The target is a GAF domain-containing protein from Rotaria.

Target sequence: MELSNQSFIKTIFDSHDTTLEQILNRVVQRVGEILNVDRCFIGVRDPLKERCLVAFVWGRPNFKSNEFSQANWVEEESFVDDDPLYKVALACQSSIYIEDVETTSPEILNRDFESRFCGHRAFIHGHIVQDGVLWGTLEPCVFDHPRQWTEDEHIFIETLLPLLANYVKEYVTKLQIGES

Starting nanobody, numbered sequentially along the chain: QVQLQESGGGLVQAGGSLRLSCAASGHTSSIKTMGWFRQAPGKEREFVGAIRRKNGSTSYADSVKDRFTISRDNAKNTVYLEMNNLKPEDTAVYYCAAGKYGLIVGLSERDYDYWGQGTQVTVSS

Co-folded model of the target and the binder:
């Protein structure tokens, strides 16, 4: 099945899942499996309060990660000046594909920040953007070795991200209402 | 180069209170976060809580939430840990830590760049 096939990509959302949480958990699982990575997560963004949350995490069977866990909401001002990737995401610019954190230019990413708070060696910084607003990130992650991202994998992610945006926006809106 | 010095440890009865202090010296302008860890005998060092230097926002471990309070005095480069309703399981060496990043959701020791020598807190039953 072609990774770039839009009908195939839409089947990731076609399920008997009835809640936003179930759908988004399936997304991180399916993306992680399709790309054959170690971890995949969705960080959601509350643009009104300028904060983000790692809300959905999948790890391959037997994967151990003690470097990055689901956390409470984090104020963007606490890290954005130290995280060039997140600045690009906030500017709603193109997603960034990192083949090797250890050899990537410091103009693109802060290696110390990535190593300390994420721990991955290669990953995709996928930008979930709708109408000029960043609503989240999709981050499939490989540990312990570099990873090349094929053209088909680029197309898969770039096709998936717009389809994902409505679900993520709805989820964040639900959380905002629950806190009011 | 930042040096951290804890003080205020000691022996206290269960239900009691204690206030720890941590004074930072050296190149303190590079510090964005200060926090507290503790290590009980035979256990791994665990996160207690942290405070962001710029805006004073705090994060706490669930085991100490609502009993412990972290505050800061930026003019003195000092943070405090007020411990109330102390329990025997709070017995540990308490370490002050400081980090160059403002992110305080990190519960790992590796998120912090500077460490104090530790101060003993003993809570008797």

All structures and binding effects described here are computed, and none has been measured.

## Mutant 1: D111A

D111A, in CDR3 of the starting nanobody, is predicted to strengthen binding greatly. Asp111 lies against target Phe117 and hydrogen-bonds through its backbone to target Arg116. Alanine keeps only the Phe117 contact, and a small neutral group probably suits that ring better than a carboxylate does. Elsewhere, the binder gains contacts with target Asn72 and Glu75 and loses some with Glu77, Ser78 and Asp82. This mutant becomes the template.

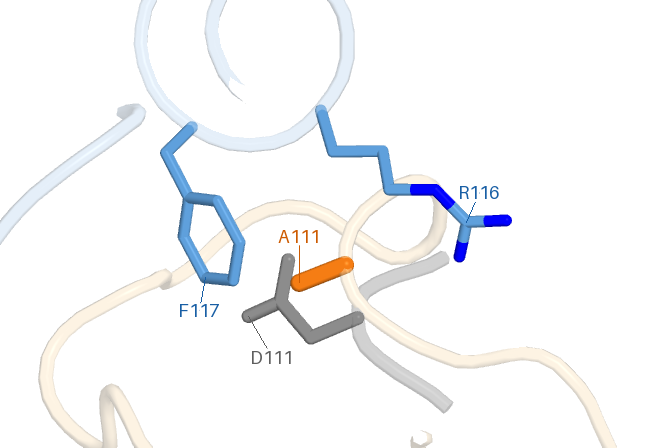
D111A near target Arg116 and Phe117, with the old side chain gray, the new one orange and target residues blue. These views use one predicted model apiece and draw its polar contacts as dashes; the text goes by what most predictions agree on, which may be fewer bonds.

## Mutant 2: V105F

With V105F in CDR3, predicted affinity falls. Val105 rests against target Ser69, Asn72 and Val74 and forms a backbone hydrogen bond with Ser69. Phenylalanine reaches Phe68, Ala71 and Val74 but lacks that bond, and other binder contacts with Asn66 and Asn72 disappear. The ring may displace the loop in this background, and the template keeps valine.

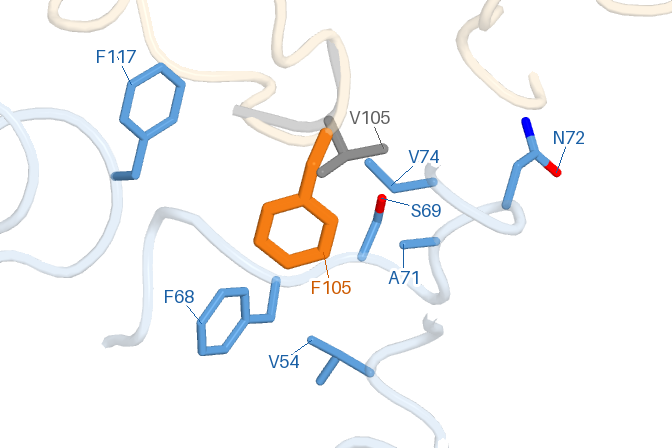
V105F with target Phe68, Ser69, Ala71, Asn72 and Val74.

## Mutant 3: K32H/N55L/R110Y

K32H/N55L/R110Y is predicted to bind far more weakly. In the template, CDR1 Lys32 has no stable partner, CDR2 Asn55 hydrogen-bonds to target Glu75, and CDR3 Arg110 hydrogen-bonds to target Ser115. Losing these polar links could matter, but the mutant cannot be placed reliably on the target, and no single mutation can be blamed. The template stands.

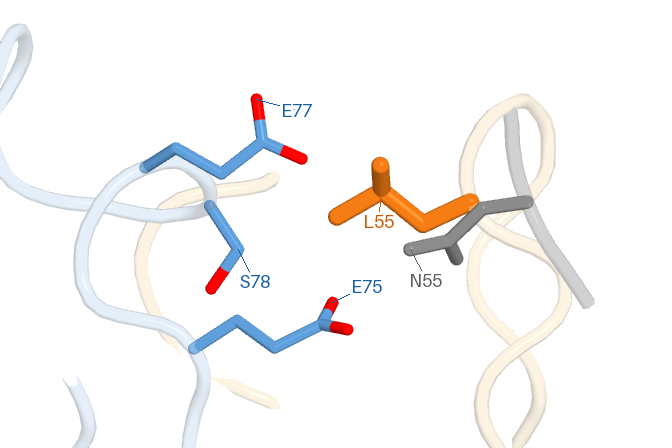
N55L near target Glu75, Glu77 and Ser78, with the mutant laid onto the template's pose.

## Mutant 4: L103G

L103G is predicted to weaken binding sharply. Leu103 in CDR3 sits in a hydrophobic patch formed by target Val74, Phe79, Phe113 and Phe117. Glycine has no side chain to cover this patch and makes the loop more flexible, which may explain why no dependable complex emerges. Leucine stays.

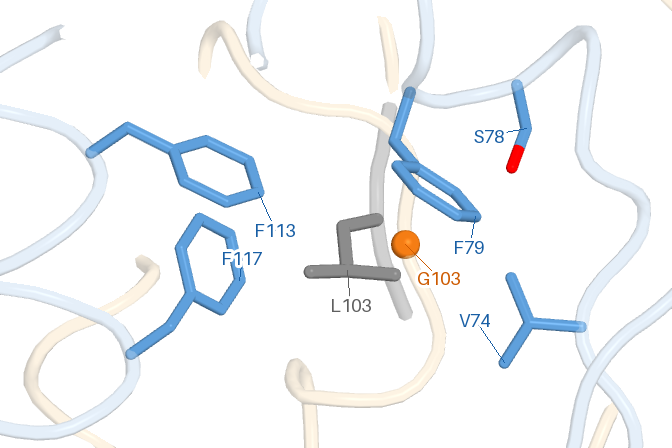
L103G with target Val74, Phe79, Phe113 and Phe117.

## Mutant 5: L103T/V105E/G106N

Predicted affinity drops with L103T/V105E/G106N. The shorter, more polar Thr103 only grazes the hydrophobic patch. Glu105 retains target Val74 but loses Ser69 and Asn72, while Asn106 rests against target Phe117, which glycine only brushed. Poorer coverage of the patch is a plausible cause, although the mutations are not separated. None is kept.

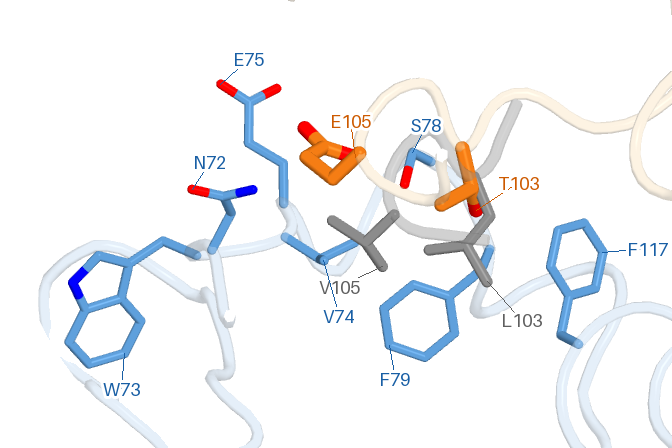
V105E and L103T near target Asn72, Val74, Phe79 and Phe117.

## Mutant 6: L103R

The L103R mutant is predicted to bind more weakly. Of leucine's partners on the target, arginine retains only Phe117, and binder residues 57, 59 and 60 also lose contacts. Its aliphatic stem can lie along a ring, but its charged tip probably fits poorly in a nonpolar site. The template is unchanged.

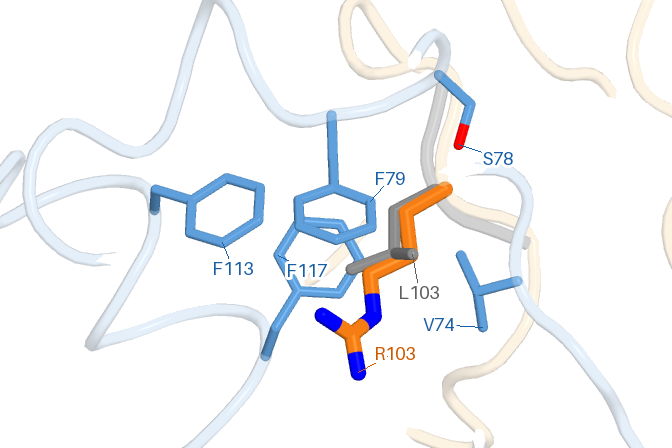
L103R with target Val74, Phe79, Phe113 and Phe117.

## Mutant 7: S59N

S59N, in CDR2, leaves predicted affinity about the same. Ser59 touches target Asn72, and the asparagine amide turns this contact into a hydrogen bond. However, binder Tyr60 and Val105 lose Asn72, and Leu107 loses target Asn66, so gains and losses may cancel. Serine is retained.

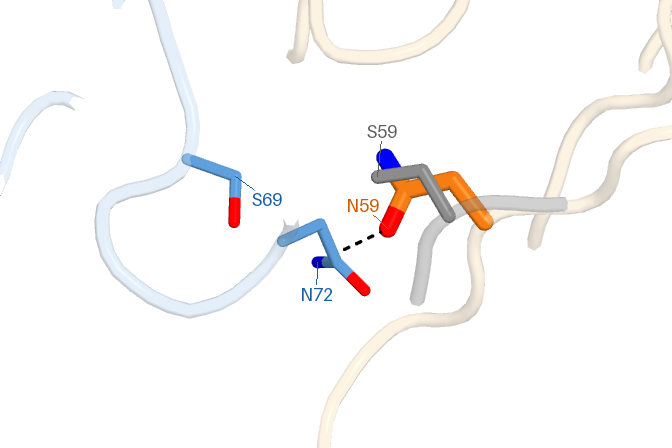
S59N beside target Ser69 and Asn72.

## Mutant 8: L103E

With L103E, predicted affinity falls steeply, and the binder's position becomes uncertain. Replacing leucine among target Val74, Phe79, Phe113 and Phe117 would bury a carboxylate without a compensating charge. Together with the glycine and arginine mutants, this suggests that the site needs nonpolar bulk. Leu103 remains.

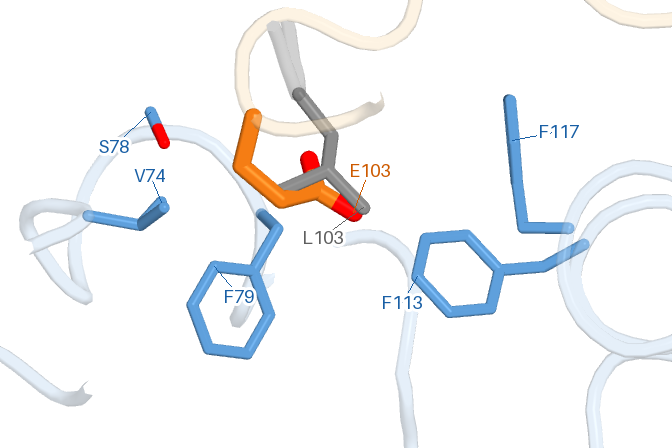
L103E with target Val74, Phe79, Phe113 and Phe117.

## Mutant 9: K100H/L107R/R110S

K100H/L107R/R110S, all in CDR3, is predicted to weaken binding. Lys100 forms a salt bridge with target Asp112, albeit near the like charge of Arg116. Leu107 lies along target Asn66 to Ser69, with a backbone hydrogen bond to Glu67. Neither replacement holds a stable contact, and Ser110 trades arginine's bonds to target Ser115 for one to the Arg116 backbone. Any of these losses could contribute, and the template stands.

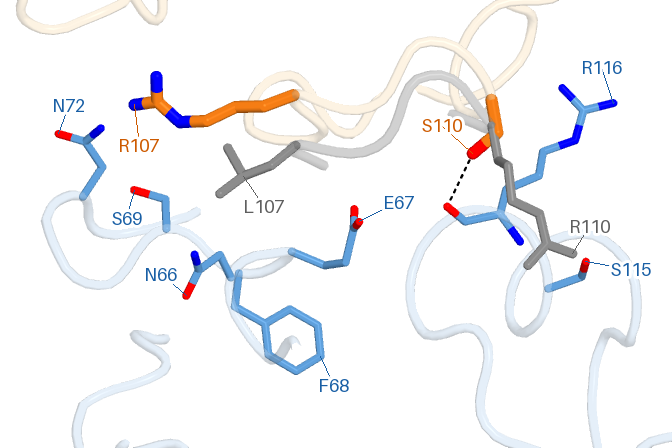
L107R and R110S near target Asn66 to Ser69, Ser115 and Arg116.

## Mutant 10: L103N/G106L/L107Y

Binding is predicted to be much weaker for L103N/G106L/L107Y, which yields no trustworthy pose. Asparagine replaces the leucine in the hydrophobic patch with a polar amide, and larger side chains replace Gly106 and Leu107 beside the target loop around Glu67. The change at 103 could suffice, given the earlier mutants, but it is not isolated here. The set is dropped.

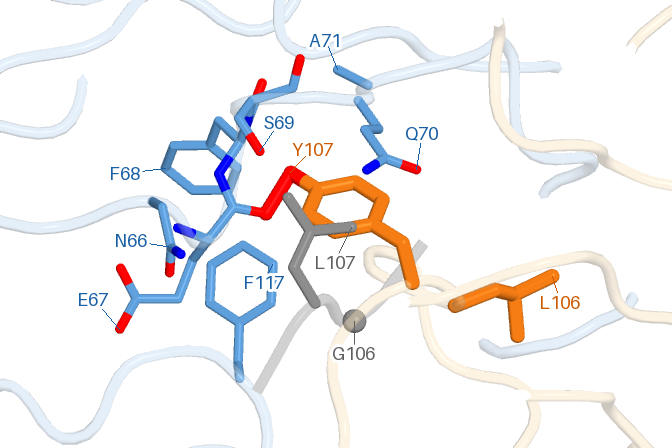
L107Y and G106L near target Asn66 to Ala71 and Phe117.

## Mutant 11: V105F/G106N/Y112L

V105F/G106N/Y112L is predicted to bind more tightly. Phe105 lies against target Asn72 and Val74, Asn106 skims the target's 66–70 loop, and Leu112, like the tyrosine before it, only brushes target Arg116. Binder Lys32 regains a salt bridge to target Asp82, while residues 57, 59 and 60 lose contacts. These changes do not clearly explain the gain. Because V105F alone lowers predicted affinity, the accompanying mutations appear to matter. This mutant becomes the template.

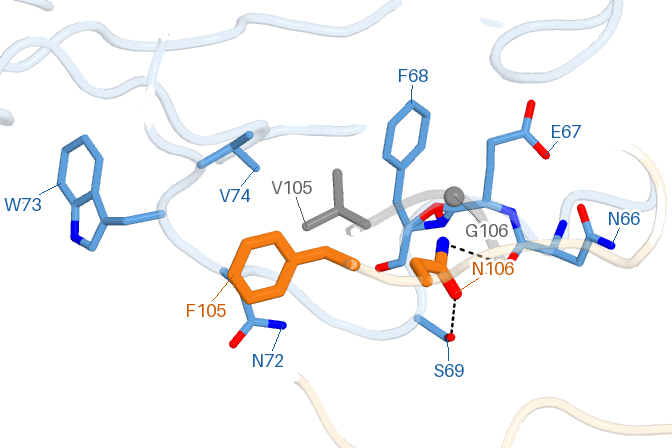
V105F and G106N near target Asn66 to Ser69, Asn72 and Val74.

## Mutant 12: A111T/L112F

Predicted affinity rises with A111T/L112F. Threonine keeps alanine's contact with target Phe117 and adds Arg116, while Phe112 stays at the margin of Arg116. Binder Phe47, in the framework, and Ser59 now meet target Gln70, and Leu103 regains Val74, although the Lys32 salt bridge is lost. A slightly larger neutral residue at 111 may fit more snugly, but its effect cannot be separated from that of Phe112. Both mutations enter the template.

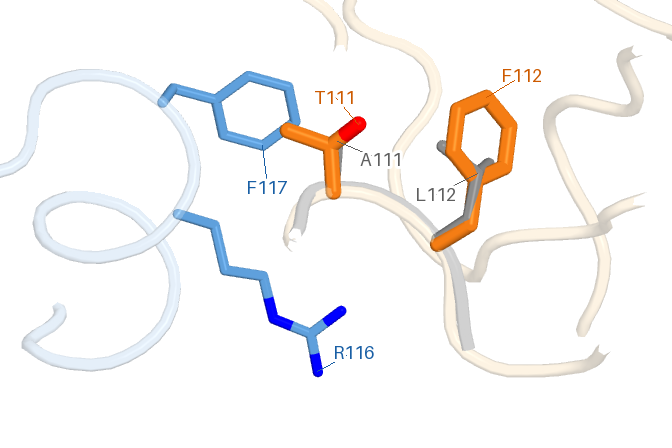
A111T and L112F beside target Arg116 and Phe117.

## Mutant 13: K100P/Y101F/N106G

K100P/Y101F/N106G is predicted to weaken binding severely. Proline removes the salt bridge to target Asp112. Phe101 keeps tyrosine's contacts with target Asp82, Phe113, Arg116 and Phe117 but, lacking the hydroxyl, loses the hydrogen bond to Asp112. In the current template, Asn106 rests against target Phe68 and hydrogen-bonds to the backbones of Ser69 and Phe117, whereas glycine makes only faint contact. The combined loss of polar anchors probably accounts for the decline, and the template stands.

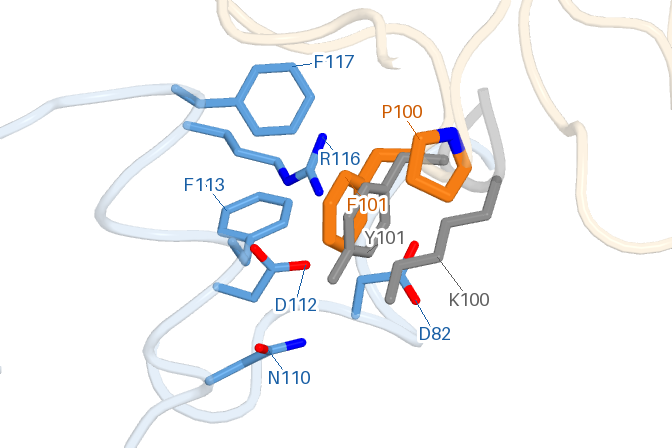
Y101F and K100P near target Asp82, Asp112, Phe113, Arg116 and Phe117.

## Mutant 14: G102S/R110N/T111R

The G102S/R110N/T111R mutant is predicted to bind far more weakly. Ser102 meets target Ser78 more closely than glycine does, and Arg111 adds a hydrogen bond to the backbone of target Arg116. Asn110 also bonds to Arg116 but loses arginine's hold on Ser115, and the binder's contacts with target Gln70 and Val74 diminish. Bulk and positive charge beside Arg116 may be unfavorable, though the cause is unresolved. None of these mutations is retained.

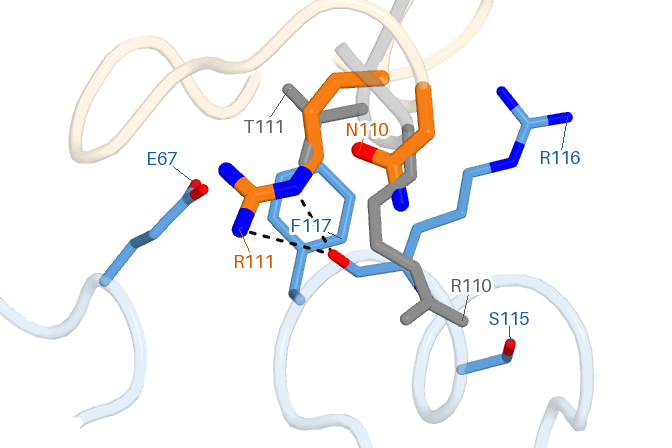
T111R and R110N with target Glu67, Ser115, Arg116 and Phe117.

## Mutant 15: Y101F/N106G/T111H

Y101F/N106G/T111H lowers predicted affinity markedly. Phe101 again lacks the hydrogen bond to target Asp112, and Gly106 gives up asparagine's backbone links. His111 keeps threonine's contacts and adds a bond to the backbone of target Arg116. Lys100 is intact here, so the Y101F/N106G pair shared with mutant 13 is a likely contributor, though histidine may also play a part. The template is kept.

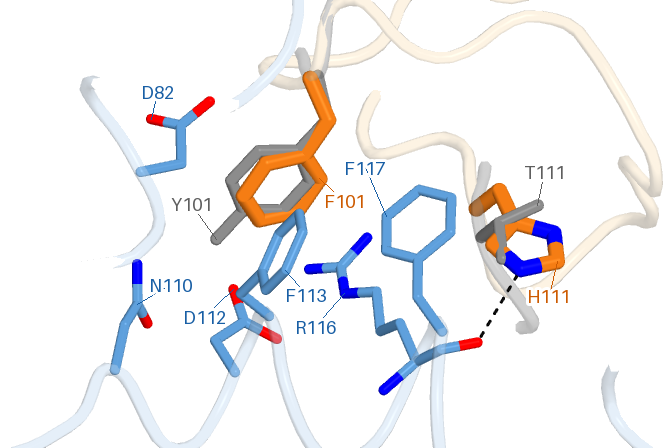
Y101F and T111H near target Asp82, Asp112, Phe113, Arg116 and Phe117.

## Mutant 16: L107N

L107N is predicted to weaken binding. Leu107 now hydrogen-bonds through its backbone to target Gln70, whereas asparagine only grazes Glu67. Binder Phe47 and Ser59 also lose Gln70, and Asn106 loses Phe68, despite new contacts with target Ser78, Arg116 and Phe117. Leucine may help hold CDR3 in a shape that meets this target loop, and it stays.

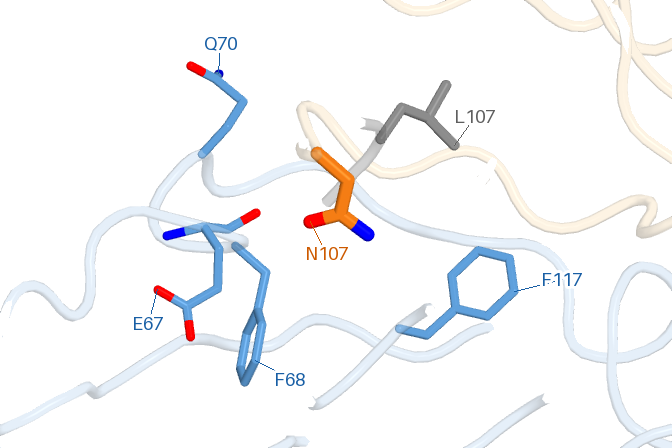
L107N with target Glu67, Phe68, Gln70 and Phe117.

## The design and its target

The best design overall is mutant 12, which carries V105F/G106N/D111T/Y112F relative to the start. It is predicted to bind far more tightly than the starting nanobody, with a confidently modelled interface.

Final sequence: QVQLQESGGGLVQAGGSLRLSCAASGHTSSIKTMGWFRQAPGKEREFVGAIRRKNGSTSYADSVKDRFTISRDNAKNTVYLEMNNLKPEDTAVYYCAAGKYGLIFNLSERTFDYWGQGTQVTVSS

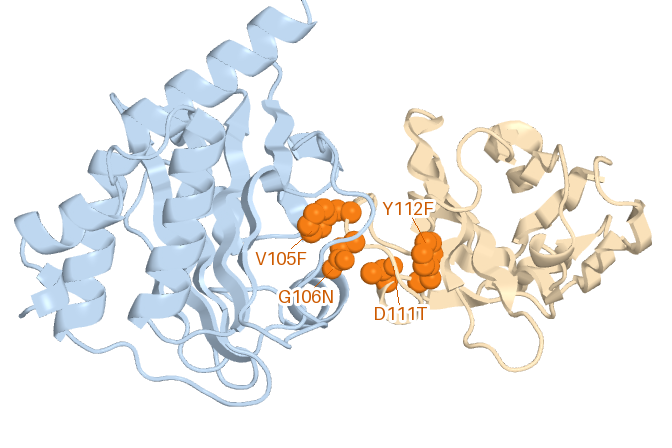
The final complex, with the target pale blue, the binder pale orange and side chains that differ from the start as orange spheres.

The predictions favor a nonpolar CDR3 core. Binder Leu103 covers target Val74, Phe79, Phe113 and Phe117, with Tyr101 alongside on Phe113 and Phe117. Position 111 does best with a small neutral side chain, alanine or threonine, against Phe117. Along the target's 68–70 loop, the favored combination is aromatic Phe105, which also reaches Val54, hydrogen-bonding Asn106 and nonpolar Leu107. Phe105 is favored only with accompanying changes.

Polar contacts surround this core. Binder Lys100 and Tyr101 engage target Asp112, Arg110 bonds to Ser115, and Asp113 pairs with Arg116. In CDR2, Arg52, Lys54 and Asn55 complement acidic target Glu75 and Glu77. These roles rest on modelled contacts or combined mutations only.

The predictions disfavor glycine or charged residues at 103, aspartate at 111 and asparagine at 107. Less certainly, they disfavor polar residues at 103, bulky residues at 111, replacing Arg110, and removing the Tyr101 hydroxyl together with Asn106. An added hydrogen bond offers little predicted benefit when neighboring contacts are lost.